A tyrosine on a strand, in a site it shares with glutamates, a lysine and aliphatic side chains, marks the surface of the bacterial SsrA-binding protein addressed here by a nanobody. The structures and effects on binding that follow are plausible estimates from structure prediction, and none has been measured.

Target sequence: MSSLAENKKAHFDYEILEIFEAGLVLEGHEVKSIKSGKSSIQGAYAIIRGNEAYVLGMHVPPYQTANTPHNYDPDRTRKLLLTKKEISYLTGKTAEKGLTLVPLQVYTKHGLCKLSLGLGKGKKTTDKRQTIKARESKRSVDRTLKGNIPE

Starting nanobody: EVQLVESGGGLVQAGDSLRLSCTASGRILAYASVAWFRQAPGKEREFVSVINRSDGSADYADSVRGRFSISADSAKNTVYLQMNSLKPEDTAVYYCAVSRLYLDAATVQRSKFEHWGQGTQVTVSS

Structure prediction before any mutation:
């Protein structure tokens, strides 16, 4: 087993309340790229939509240009594998204001790539309570939580 | 955040068994793994065993593999280290610690553990 990527900044940005393990639905070339240690989950987040889970903003660069599909998007949205019970629980939790699913770690178990997810409460910067924050901070949080797909 | 209390240490004879407990309070679900480390006098703290919460997978340092067994009782928020066939070289202060990462013996490092207990002394006489 190897820790292939970590989101060290996440615990500065969020108070992590619970951690879950998800599978990743990947193409073969993506598995090779991730196992080479080149993936990034900085700034990524996960959402629950229609009884399914997805990670947005995970970066998986091409492993080898010749073996990569010509329309490959390294930042494509990727499906996550969680149990039905976990999906149901997280659907309720992510509907709560201020809660976000944030990727914490990419690792392997028995050759399979896994993604650790933290259920986190966003930390406001100490002085973001000034008048400017309500409009911009809310829009930023809403975009993050409400499915802004593009990187 | 999380507080860890080790117990179960003591003085035993070589060949004896001992069971350590690490009881957690606070926000334990925010952590992915629990490990035992030990520190003998004059030596650096070294890895002993780790257990991952997500699947109960466990791993061990080579020096204790086959003799020590780590397990968890989530209902009691407690991780156990069953130590069998104890040797004088197992004499140390044993610490439990938690990490936000899924880990095994190849990836564990002291720096990956955020909170530590105060330790419990294990002394194995010949």
């Amino acid at each position: 087993m190897s820790s292939l990527a970590e989101n060290k900044k996440a615990h500065f940005d969020y108070e992590i309340l619970e951690i879950f393990e998800a599978g990743l639905v990947l193409e073969g070339h993506e598995v090779k790229s991730i196992k080479s240690g080149k993936s990034s989950i900085q700034g990524a987040y996960a959402i629950i939509r229609g009884n399914e889970a997805y990670v947005l903003g995970m970066h998986v660069p091409p492993y080898q240009t010749a073996n990569t599909p010509h329309n490959y998007d390294p930042d494509r949205t990727r499906k996550l594998l969680l149990t039905k019970k976990e999906i149901s629980y997280l659907t309720g939790k992510t509907a709560e204001k201020g809660l976000t699913l944030v990727p914490l770690q990419v690792y392997t178990k028995h050759g399979l790539c896994k993604l650790s997810l933290g259920l986190g409460k966003g930390k406001k910067t100490t002085d973001k309570r000034q008048t400017i924050k309500a409009r911009e901070s809310k829009r930023s949080v809403d975009r993050t939580l409400k499915g802004n797909i593009p990187e | 955040e999380v507080q860890l209390v080790e117990s179960g240490g003591g003085l035993v004879q070589a060949g004896d068994s001992l069971r350590l407990s690490c009881t957690a309070s606070g926000r334990i679900l925010a952590y992915a793994s629990v490990a035992w480390f030990r520190q003998a006098p004059g030596k650096e703290r070294e890895f002993v065993s780790v257990i991952n919460r997500s699947d109960g997978s466990a791993d061990y340092a080579d020096s204790v593999r086959g003799r020590f067994s780590i397990s968890a009782d989530s209902a009691k928020n407690t991780v156990y280290l069953q130590m069998n066939s104890l040797k004088p070289e197992d004499t140390a202060v044993y610490y439990c610690a938690v990490s936000r990462l899924y880990l095994d013996a190849a990836t564990v490092q002291r720096s990956k553990f955020e909170h530590w207990g105060q330790g419990t002394q294990v002394t194995v006489s010949s």

Residues are numbered sequentially along each chain, not by an antibody convention. At the start, the nanobody's CDR1 lies along the target strand around L17 to I19, and CDR2 meets target E21 and K109. CDR3 reaches that tyrosine, Y107, along with target Q105 and the N-terminus. All mutations are in the nanobody, and each variant is compared with the working design, the best so far.

R27D in CDR1, together with D104E in CDR3, scores far below the starting design. R27 forms a salt bridge with target E15 and rests against L17, while D104 touches target M1 and hydrogen-bonds to its backbone. The variant cannot be placed reliably on the target. Charge reversal near E15 and a longer acid near M1 are both possible causes.

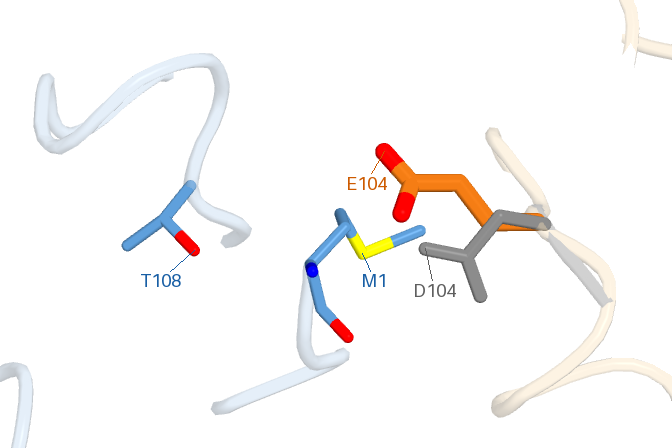
D104E near target M1 and T108, with the variant laid onto the earlier pose (old side chain gray, new orange, target blue). Dashes in these pictures mark polar contacts in a single prediction; the description keeps to bonds found in a majority of the models.

Pairing L29V in CDR1 with Y102R in CDR3 is predicted to weaken binding greatly. V29 keeps the leucine's contact with target E18 and its backbone hydrogen bond to I19. Y102 lies against target M1, Y107 and K109, with a backbone hydrogen bond to Q105. Arginine retains only the Y107 and Q105 interactions, and the pose shifts. Its positive charge now sits near K109, making repulsion a likely, though unisolated, contributor.

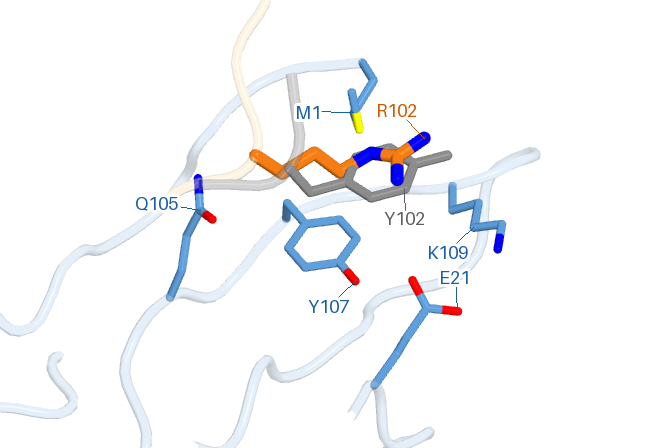
Y102R among target M1, E21, Q105, Y107 and K109.

The variant with A32Q in CDR1 and T107L in CDR3 is a poorer predicted binder. A32 sits against target I19, whereas glutamine only grazes I19 and Y107. Leucine firms up the threonine's faint contact with target S2 and S3, and nanobody R100 gains a hydrogen bond to target H11. These gains do not suffice, perhaps because a long polar side chain fits poorly beside I19.

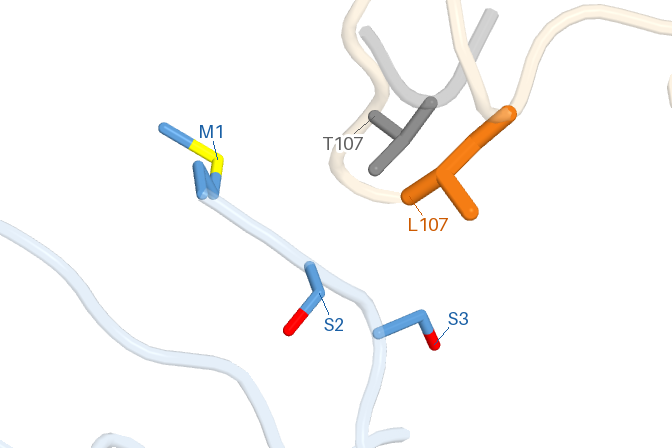
T107L beside target M1, S2 and S3.

L101I, alone in CDR3, comes out behind in the prediction. Leucine spans target E6 and Q105, but isoleucine reaches only Q105, and nanobody K112 ends up near the like charge of target K8. Since the two side chains are isomers, shape seems to matter here: branching closer to the backbone may cost the reach to E6.

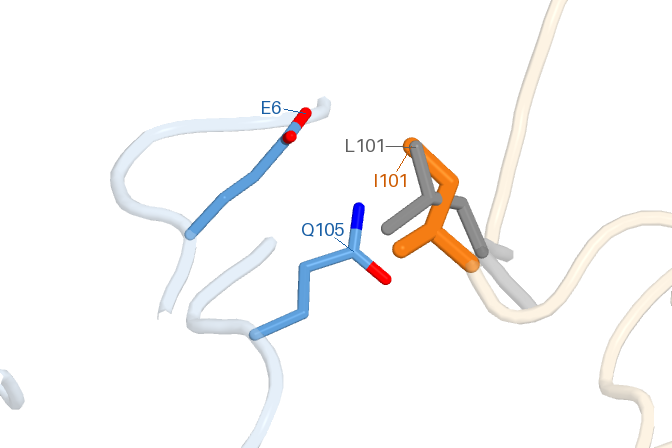
L101I with target E6 and Q105.

Combining D104N and K112R in CDR3 is computed to be highly unfavorable. Before the change, D104 holds the backbone of target M1 and K112 just brushes target E6; afterwards, no dependable binding pose emerges. Both substitutions look conservative, but asparagine removes a negative charge that may suit the target's N-terminus. The arginine could also be responsible.

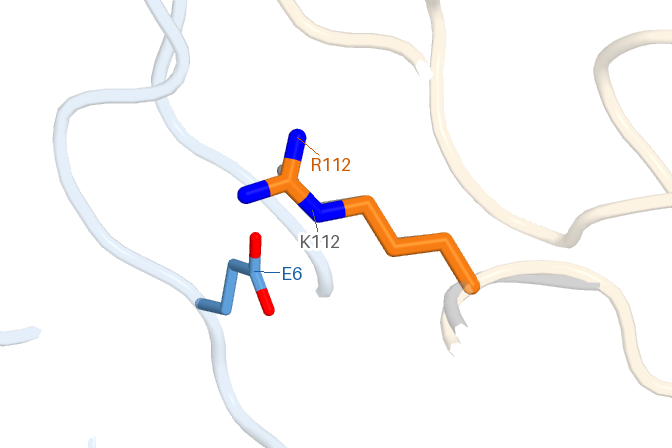
K112R near target E6, with the variant laid onto the earlier pose.

Y102W scores below the working design, which is still the starting nanobody. Tryptophan keeps the contact with target Y107 and the backbone hydrogen bond to Q105, but gives up M1 and K109. Even the relief of a like-charge approach between nanobody E1 and target E15 does not compensate. The double ring may be too bulky to settle well here.

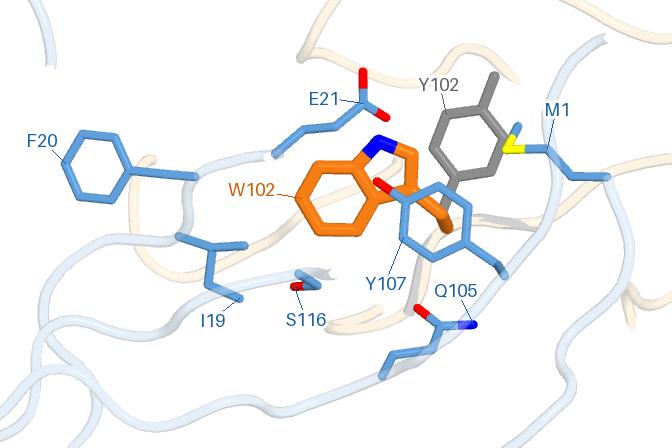
Y102W amid target M1, I19, F20, E21, Q105, Y107 and S116.

With L101F and Y102P, the nanobody becomes a much poorer predicted binder. F101 still meets target E6 and Q105, and P102 touches M1 and Y107, but the K109 contact and the backbone hydrogen bond to Q105 disappear. The pose moves, with nanobody R100 gaining a hydrogen bond to target H11. Proline has no backbone NH to donate and constrains the loop, which plausibly accounts for some of the loss.

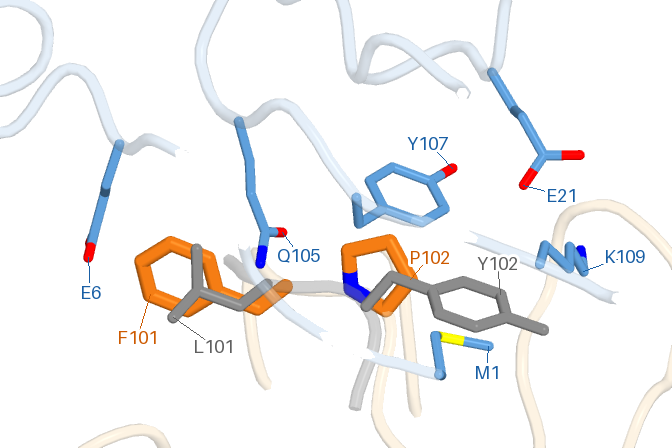
L101F and Y102P with target M1, E6, E21, Q105, Y107 and K109.

S54A in CDR2 with L101M in CDR3 falls far behind in the prediction. Alanine touches target E21 as serine does, and methionine preserves the leucine's contacts with target E6 and Q105. The contacts therefore leave this result unexplained.

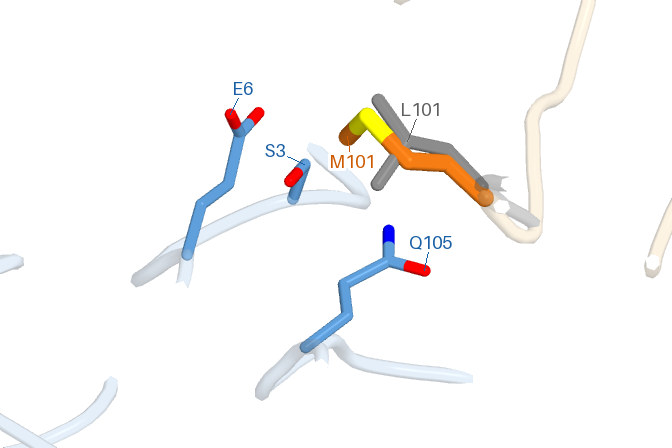
L101M beside target S3, E6 and Q105.

R100Q and Y102F, both in CDR3, are together predicted to strengthen binding. Glutamine keeps the arginine's contacts with target H11 and I19, releases I16 and adds a hydrogen bond to H11. F102 retains Y107 and the backbone bond to Q105, while exchanging M1 and K109 for target I19, E21 and S116. Nanobody S54 also gains a hydrogen bond to target K109. Without its hydroxyl, the ring may nestle more easily between I19 and Y107, although neither mutation can be credited alone. Both pass into the working design.

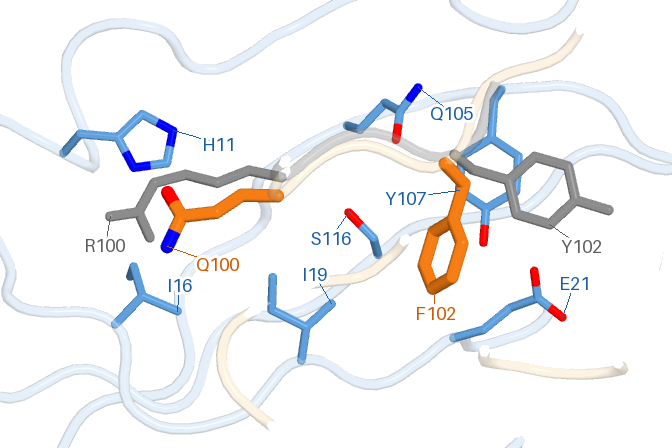
R100Q and Y102F with target H11, I16, I19, E21, Q105, Y107 and S116.

Adding S54D and T107S is computed to be unfavorable. S54 now hydrogen-bonds to both target E21 and K109; aspartate makes a salt bridge with the lysine but brings a negative charge close to the glutamate. Nanobody F102 also loses E21, and S107 loosens the threonine's hold on the target's N-terminal loop. Repulsion from E21 may outweigh the new ion pair.

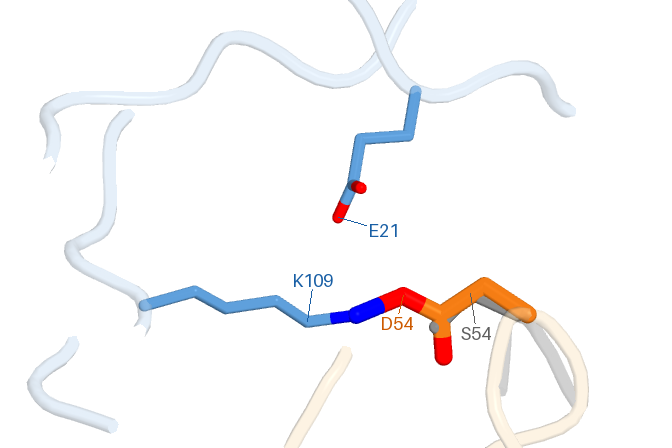
S54D with target E21 and K109, the old binder laid onto the new pose.

A32P in CDR1 plus D55E in CDR2 yields a poorer predicted binder. Proline keeps the alanine's contact with target I19. Like D55, glutamate pairs with target K109 while lying near E21, and it adds close contact with the lysine. However, nanobody S54 loses its snug fit against E21 and its hydrogen bond to K109, so the longer acid or the rigid proline may disturb neighboring interactions.

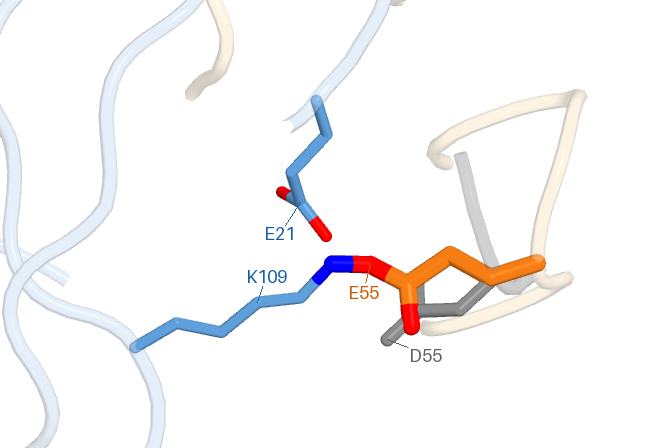
D55E with target E21 and K109, the old binder laid onto the new pose.

The CDR3 pair L103S and D104N scores far below the working design. There, L103 skims target S2 and D104 lies against it, but the variant's position on the target is too uncertain to read contacts from. Every replacement of D104 has now coincided with such uncertainty, which suggests that its length and charge both matter, though it has never been mutated alone.

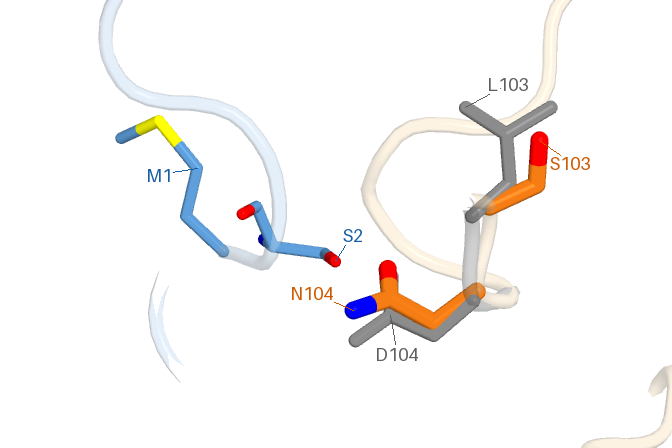
L103S and D104N near target M1 and S2, with the variant laid onto the earlier pose.

L29I with S54Y comes out ahead in the prediction. I29 preserves the leucine's contact with target E18 and backbone bond to I19. Tyrosine gives up the serine's hydrogen bond to target K109, but lies across F20 and E21 and hydrogen-bonds to E86 on a helix. This wider reach may offset losses elsewhere: nanobody R27 no longer pairs with target E15, and Q100 leaves target H11. The working design takes on both mutations.

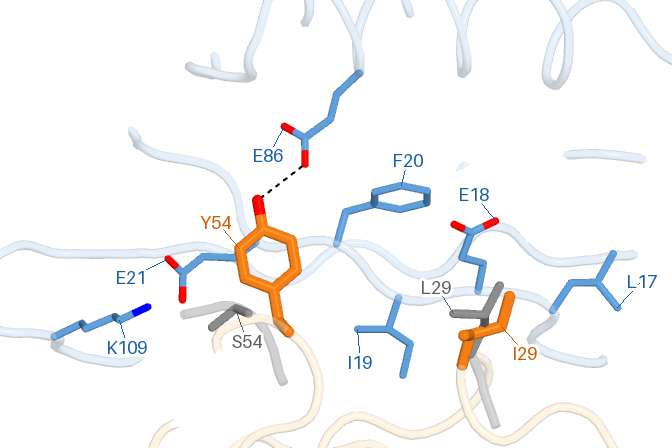
L29I and S54Y with target L17, E18, I19, F20, E21, E86 and K109.

D55F on its own is predicted to weaken binding sharply. The aspartate's salt bridge to target K109 becomes a nonpolar contact with the same residue. A ring can rest against a lysine's hydrocarbon chain but cannot balance its charge, so the ion pair is probably what this position contributes.

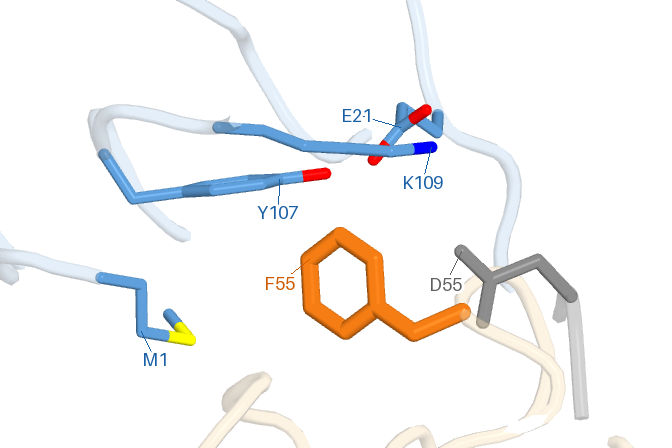
D55F among target M1, E21, Y107 and K109.

R27F together with Y54L is a far poorer predicted binder. R27 by now only brushes target L17, and phenylalanine finds no lasting partner. L54 touches target I19 and F20 but loses E21 and the hydrogen bond to E86, while nanobody F102 slips off target I19. Leucine lacks the tyrosine's length and hydroxyl, a reasonable explanation that the accompanying mutation leaves unconfirmed.

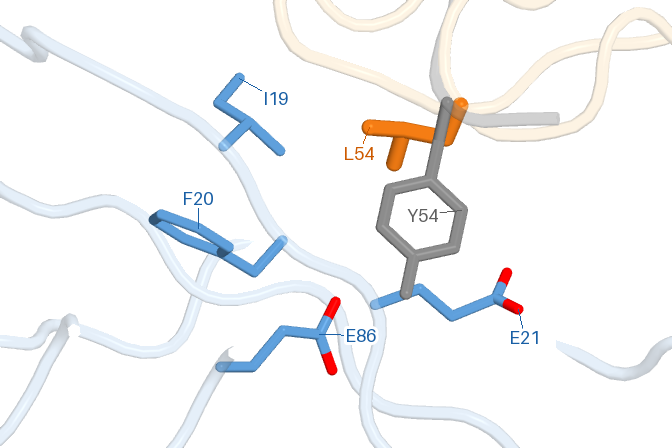
Y54L with target I19, F20, E21 and E86.

R53F in CDR2 scores above the working design and is kept. R53, initially hydrogen-bonded to the backbone of target I19, no longer has a stable contact, and neither does phenylalanine. Neighboring Y54 settles against target E86, while nanobody I29 loses its backbone bond to target I19 and Q100 loses touch with that residue. The benefit may be indirect, through the shape of CDR2, but the contacts do not establish why.

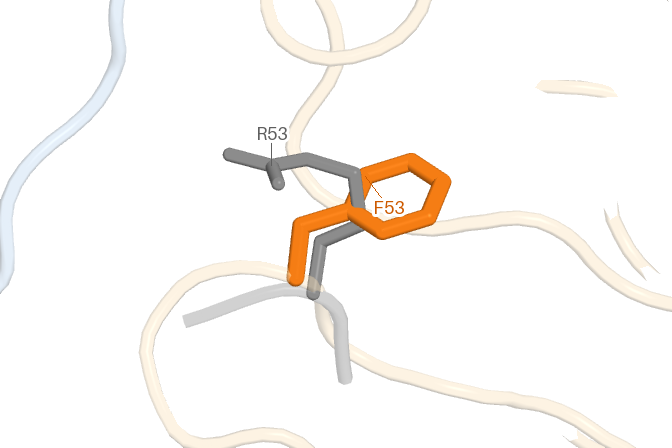
R53F, with no target residue close enough to be drawn.

This variant is the best overall. Carrying L29I, R53F, S54Y, R100Q and Y102F, it scores far above the starting nanobody, and its interface is predicted with confidence.

Final nanobody: EVQLVESGGGLVQAGDSLRLSCTASGRIIAYASVAWFRQAPGKEREFVSVINFYDGSADYADSVRGRFSISADSAKNTVYLQMNSLKPEDTAVYYCAVSQLFLDAATVQRSKFEHWGQGTQVTVSS

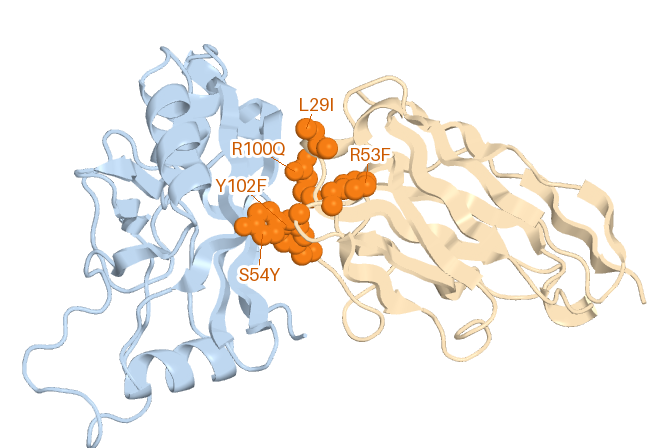
The final complex, with the target pale blue, the nanobody pale orange and the side chains that differ from the start as orange spheres.

For this target, the predictions favor a compact, nonpolar aromatic ring at nanobody position 102, lying against target I19, Y107 and S116 with its backbone bonded to Q105. Beside it, they prefer leucine at 101 to span target E6 and Q105. In CDR2, they favor tyrosine at 54 to cover target F20 and E21 and hydrogen-bond to E86, an acid at 55 to pair with target K109, and phenylalanine over arginine at 53. Aspartate at 104 appears to anchor the target's N-terminus, supported by threonine at 107, while nanobody K112 pairs with target E6. In CDR1, isoleucine at 29 and alanines at 30 and 32 line the strand from target L17 to I19.

The clearest things to avoid, each tested alone, are isoleucine at 101, tryptophan at 102 and trading the charge at 55 for a phenyl ring. On the weaker evidence of paired mutations, the predictions also disfavor arginine or proline at 102, aspartate or leucine at 54, enlarging A32 and replacing D104, even with its closest chemical relatives.